# Side chains at a minibinder interface

The target is 6-carboxy-5,6,7,8-tetrahydropterin synthase from Novosphingobium.

Target sequence: MTKALTGASAILQVAHTGPDGRLHGHTYEVTGWWEGEPCAVEMQARLQSWLEKFDHQSLPPRMSRAEDIGRQCMMALGCTAVDVNRPLERLYARIEP

Starting binder: SEEGDDANVSPENLKEMAKRLAKLLKKAKRAAKKDPKYKKHVIQIKVILSMARNVEARILRHLFEMMIETLEEIGTKKAKKFIKIAKKIAALIN

Modelled complex:
């Protein structure tokens, strides 16, 4: 029996103060993966709605790293895996519980 | 205690918490096999286990609150039992 994961992606644009004291922006592509074959369009809408809470803002400390963003996504949405990528910078992170 | 918002949980309490979360995880996995509504709860336990040693007590309390909210949304008698266990484990945060 094959195992299927449902995937949905959305964009998160954030800012933070770097070590030089200047404000820096990042664009993340966040992809959630779910077991149980939920409706992908529904999962995308939930992911977008959750990410909108943080969009164009400084991330809270619990989301300061890519792996923290992924873990918070798992807590909020129940993904079994999350990709938190910055494709324009060619930087990729995969988070699993 | 309200003054420990930025402090980490004690090593002794972390060890006990991990033990109790491992037991809860087994129960949650059995529940999720019978009822998919518990799959999110299983994921949340795994995330809390992976983070507990490396986050401030304030963040860990937030994670337990999210897990309890999930269980409240499920709303079954079994979910209420899981909430009682989760609250007892959360008490180890101080």
């Amino acid at each position: 029996m094959t195992k299927a994961l449902t995937g949905a992606s959305a964009i998160l644009q954030v800012a933070h103060t770097g070590p030089d004291g200047r404000l820096h922006g990042h664009t993340y592509e966040v992809t959630g993966w779910w077991e149980g074959e939920p409706c992908a369009v529904e999962m995308q809408a939930r992911l977008q709605s959750w990410l909108e809470k943080f969009d164009h803002q400084s991330l809270p400390p619990r989301m300061s790293r890519a792996e923290d963003i992924g873990r918070q996504c798992m807590m909020a949405l129940g993904c079994t895996a999350v990709d938190v990528n910055r494709p324009l910078e060619r930087l990729y992170a995969r988070i699993e519980p | 205690s309200e003054e420990g918002d930025d402090a980490n949980v004690s090593p002794e309490n972390l060890k006990e918490m991990a033990k109790r979360l491992a037991k809860l995880l087994k129960k949650a996995k059995r529940a999720a096999k019978k009822d998919p509504k518990y799959k999110k709860h299983v994921i949340q336990i795994k995330v809390i286990l992976s983070m507990a040693r490396n986050v401030e007590a304030r963040i860990l309390r937030h994670l337990f609150e999210m897990m309890i909210e999930t269980l409240e949304e499920i709303g079954t008698k079994k979910a209420k039992k899981f909430i009682k266990i989760a609250k007892k484990i959360a008490a180890l945060i101080n």

Every structure and outcome here is computed, so each verdict rests on a modelled interface rather than an experiment.

## Helix 2 and its neighbours

Round 1 makes M51Q in the binder's helix 2, and predicted affinity falls. M51 lies against target R71, whose long aliphatic stem suits a nonpolar partner. The glutamine variant has no reliable placement, leaving the cause uncertain. The starting design remains the current lead.

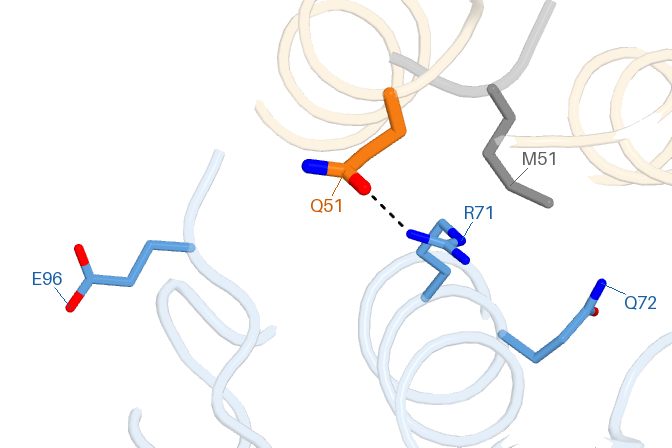
M51Q near target R71, Q72 and E96, with the old side chain gray, the new one orange and target residues blue. Each close-up shows one of several predicted models, with close polar atoms joined by dashes; the text follows the consensus of the predictions, so the two can differ.

Round 2 combines K40G, Q44M and K46M in helix 2. The variant is expected to be a much weaker binder. In the current lead, K40 and Q44 hydrogen-bond to the backbone of target A76 and M75 respectively, while K46 rests on target P97. Neither glycine nor methionine offers a side-chain donor, a plausible cost, but the new complex is too uncertain to show this.

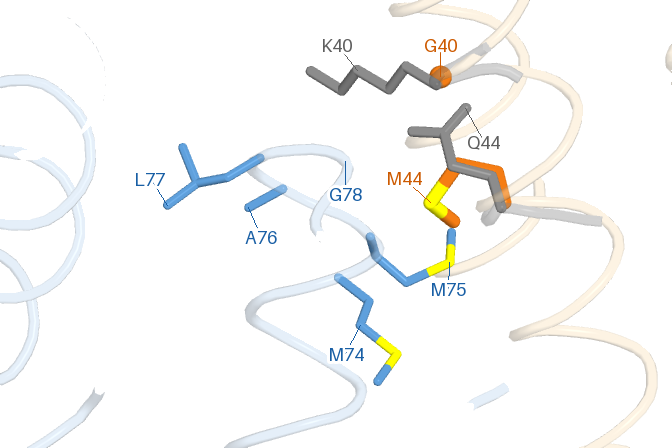
K40G and Q44M, overlaid on the earlier pose, with target M74 to G78.

In round 3, K39H and Q44W in helix 2 join L63F in helix 3, and the set is predicted to be very damaging. K39 only grazes target G36, whereas Q44 and L63 both meet target M75. Two aromatic rings might crowd that methionine, though no dependable pose emerges.

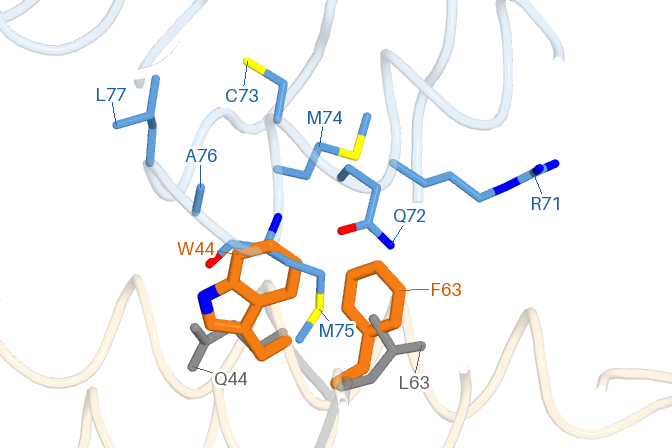
Q44W and L63F, overlaid on the earlier pose, with target R71 to L77.

## Helix 3 and the helix 2 contacts beside it

Round 4 tries H62N in helix 3. It outperforms in silico and becomes the current lead. The histidine brushes target R62 and Q72, and the smaller asparagine brushes only R62. Such faint contacts do not explain the gain.

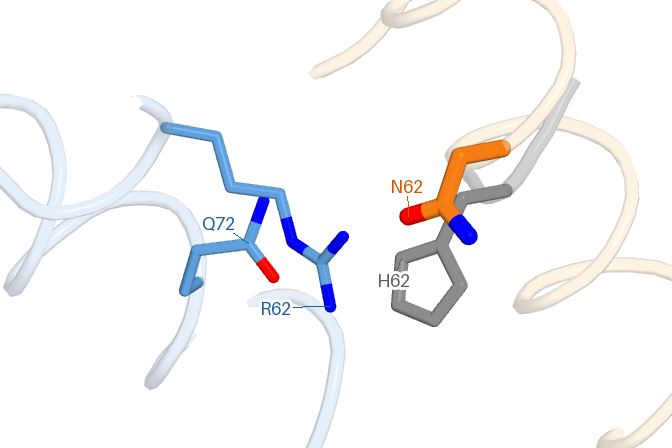
Binder H62N with target R62 and Q72.

Round 5 brings together Q44M, K46E and L63I, and predicted affinity drops sharply. Methionine cannot make Q44's hydrogen bond, glutamate reverses the charge beside target P97, and isoleucine moves a branch in the side chain that meets target M75. With no credible placement, these possible causes cannot be separated.

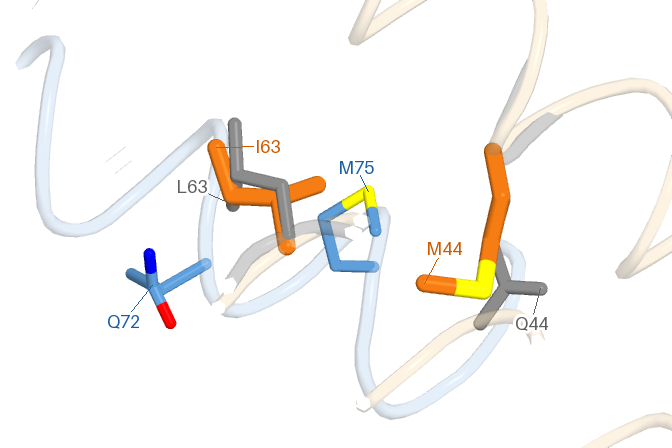
Q44M and L63I, overlaid on the earlier pose, with target Q72 and M75.

Round 6 pairs K40Q with I43T in helix 2. The result is far inferior by the score. K40 bonds to the backbone of target A76 and lies along L77 and G78, but glutamine only skims G78. I43 fits against target M74, G78, C79 and T80, all of which the smaller, polar threonine hardly reaches. Either loosening could account for the loss.

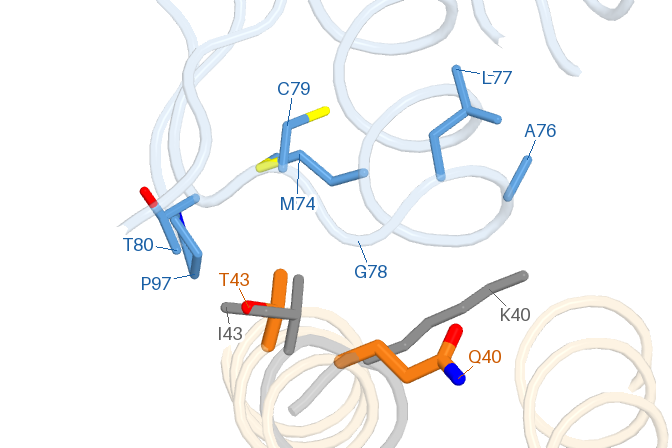
I43T and K40Q with target M74, A76 to T80 and P97.

Round 7 makes M67A in helix 3, which underperforms badly in silico. M67 has only glancing contact with target M75, yet the alanine variant cannot be placed with confidence. The contacts do not explain this; perhaps the methionine supports the binder's own fold.

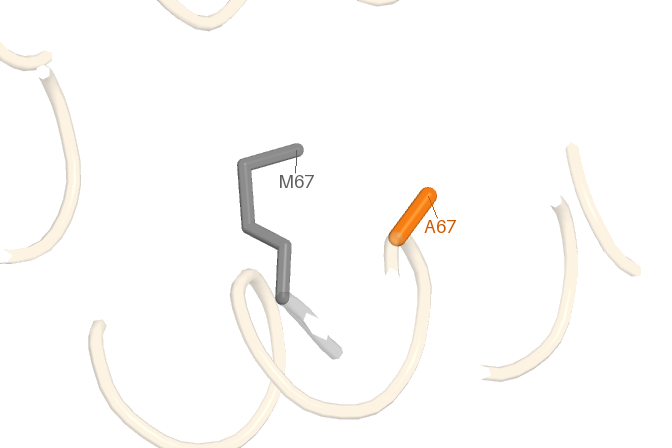
M67A, with no target residue close enough to be drawn.

Round 8 tests I43L, and the change is predicted to be highly damaging. Leucine keeps isoleucine's contacts with target G78, C79 and T80 but loses M74. The two side chains are isomers, so this site seems to need a particular shape as well as nonpolar bulk.

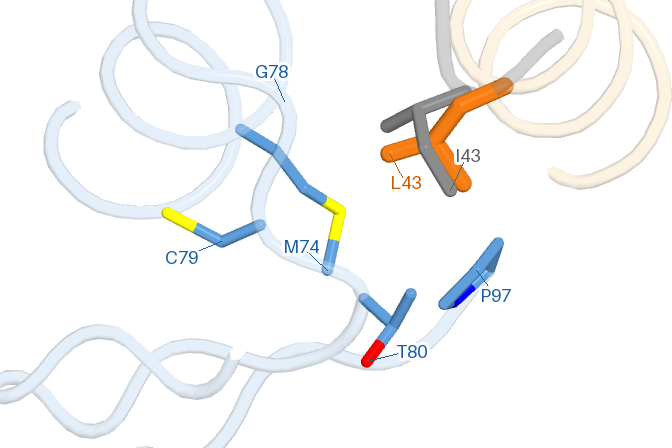
I43L with target M74, G78, C79, T80 and P97.

Round 9 combines K39R, I48A and M66A. Predicted affinity falls steeply. Position 39 stays marginal, A48 loses isoleucine's contact with target M75, and A66 keeps target M75 but loses A76. Binder R58 gains a salt bridge to target D68, while approaching the like charges of R65 and R71. That bridge apparently cannot offset the thinner nonpolar cover around M75.

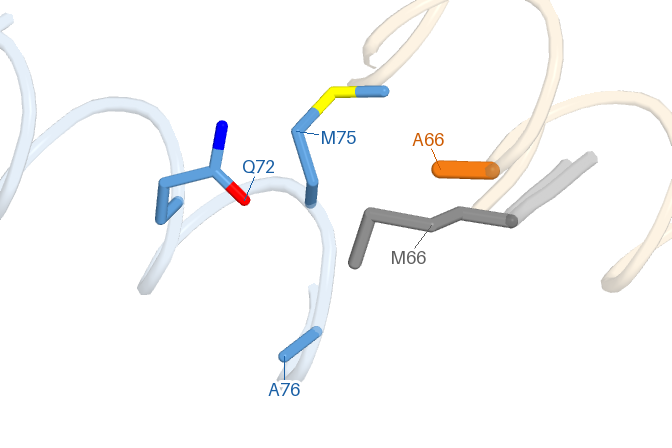
M66A with target Q72, M75 and A76.

Round 10 introduces K46Y in helix 2, giving what is expected to be a far weaker binder. The flexible lysine rests on P97, the target's last residue. A rigid ring may fit poorly there, or the positive charge may matter, but the variant's position is too uncertain to tell.

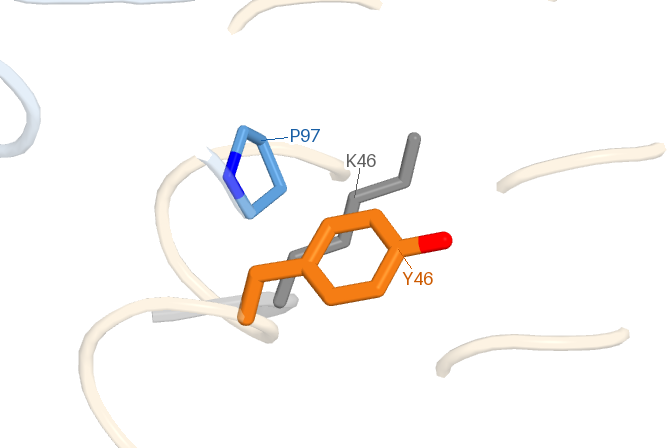
K46Y with target P97.

Round 11 couples Q44N with the reversion N62H, and the pair is markedly inferior by the score. Asparagine keeps the amide but is one carbon shorter, so it may not reach the backbone of target M75. No reliable pose confirms this, and the reversion also undoes round 4's gain. The current lead still carries only H62N.

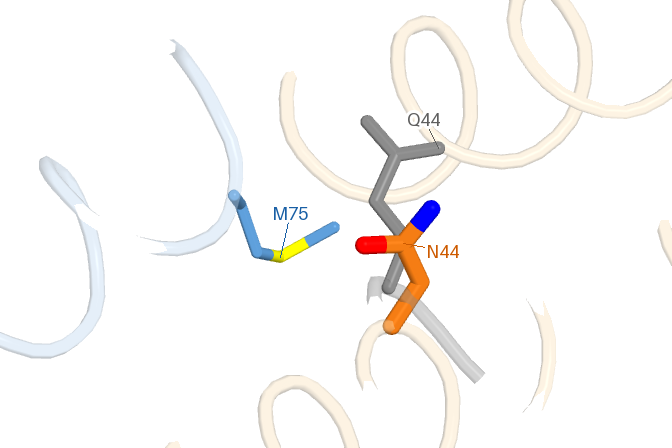
Q44N with target M75.

## The loop between helices 2 and 3 and its flanks

Round 12 makes M51Q together with I59F in the loop. Predicted affinity rises, and both changes enter the current lead. Q51 lies against target R71 as methionine did. I59 has no lasting target contact in the preceding lead, whereas F59 settles against target R62, and aromatic rings pair well with arginine. Since M51Q alone lost ground in round 1, F59 is the likelier contributor, although that test preceded H62N.

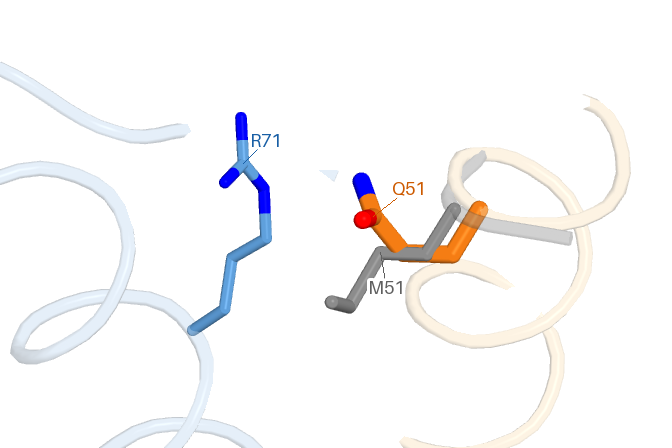
M51Q with target R71.

Round 13 tries V47I, R58Q and L63A, which together underperform in silico. I47 retains target M74 and M75 but loses R71, A63 still meets M75, and neither residue at 58 holds a contact. The binder shifts: its P36 reaches target G36, and its K39 forms a salt bridge with target E35. Meanwhile K40 loses its bond to target A76, and I43 leaves target M74 and T80. The new contacts seem a poor trade.

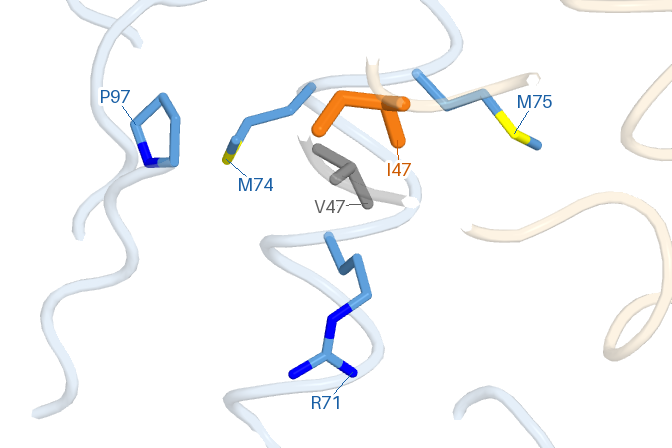
V47I with target R71, M74, M75 and P97.

Round 14 combines V55G and E56N in the loop with L63Y. The set is predicted to be advantageous, and all three join the current lead. Position 55 stays clear of the target, while N56 now grazes target R71. Tyrosine keeps leucine's contact with target M75 and adds R71. Binder V47 also reaches target P97, and binder R58 forms a salt bridge with target D68, despite the nearby R65 and R71. The broader tyrosine contact or an altered loop may help, but no change is isolated.

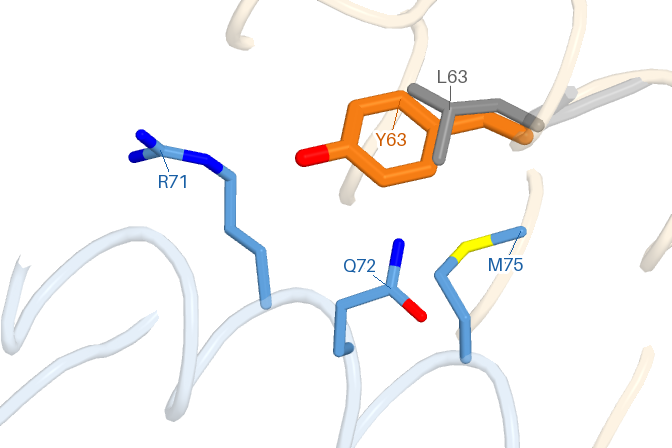
L63Y with target R71, Q72 and M75.

Round 15 makes E2R, K40E and M66F, and predicted affinity plunges. Position 2 remains away from the target. E40 loses all of lysine's contacts, and its carboxylate cannot donate a hydrogen bond to target A76. F66 adds target Q72 to M75 and A76. The binder moves, bringing its Q51 to target M74 and E96 and its F59 to target R71, but pulling its I43 off target M74, G78 and T80. Again, fresh contacts do not appear to replace those of K40 and I43.

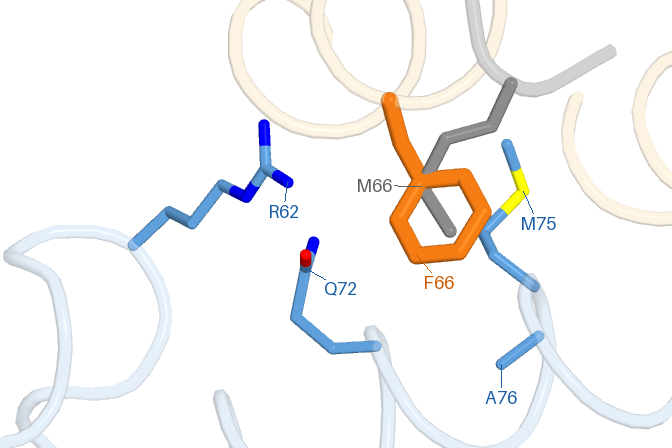
M66F with target R62, Q72, M75 and A76.

Round 16 combines R58S, F59H and Y63Q. The variant is far inferior by the score. In the current lead, R58 pairs with target D68, F59 covers target P61 and R62, and Y63 spans target R71 and M75. The smaller, neutral replacements probably weaken these interactions, though no trustworthy pose is available.

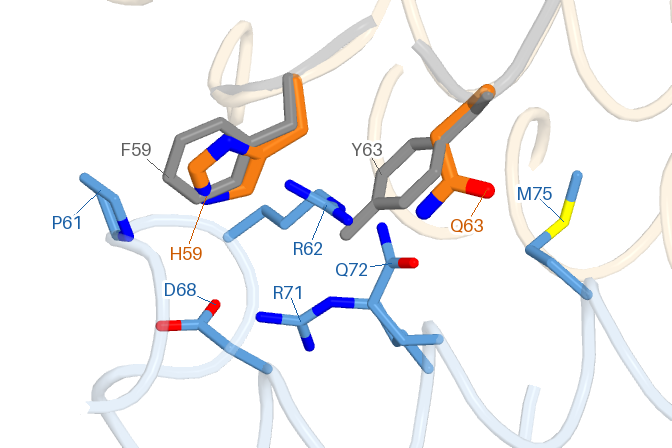
Y63Q and F59H, overlaid on the earlier pose, with target P61, R62, D68, R71, Q72 and M75.

## The whole interface

The best design comes from round 14 and carries M51Q, V55G, E56N, I59F, H62N and L63Y. It is expected to be a much stronger binder than the start, and its interface is modelled with confidence.

Final binder: SEEGDDANVSPENLKEMAKRLAKLLKKAKRAAKKDPKYKKHVIQIKVILSQARNGNARFLRNYFEMMIETLEEIGTKKAKKFIKIAKKIAALIN

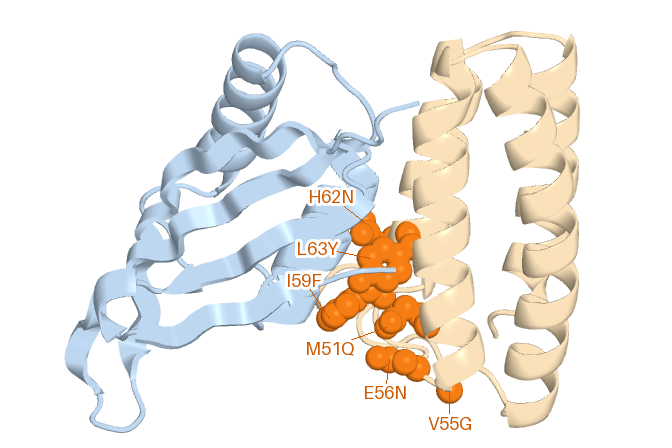
The final complex, with the target pale blue, the binder pale orange and side chains that differ from the start as orange spheres.

The predictions favor close cover of target M75 by binder V47, I48, Y63 and M66, with isoleucine at 43 fitting target M74, G78 and T80. They favor long hydrogen-bond donors, K40 and Q44, at the backbone of target A76 and M75, and lysine at 46 beside target P97. Binder M67 is worth keeping despite its slight contact.

Around the loop, the favored design sets aromatic F59 against target P61 and R62, and Y63 and Q51 against target R71. Binder R58 pairs with target D68, and the small amide of N62 hydrogen-bonds to target Q72 in the final model. Apart from N62, these residues were never shown to help on their own.

The clearest things to avoid, each tested singly, are leucine at 43, tyrosine at 46 and alanine at 67. Combined changes also argue against replacing K40 or Q44, trimming the side chains around target M75, or gaining new contacts at the cost of displacing binder K40 and I43.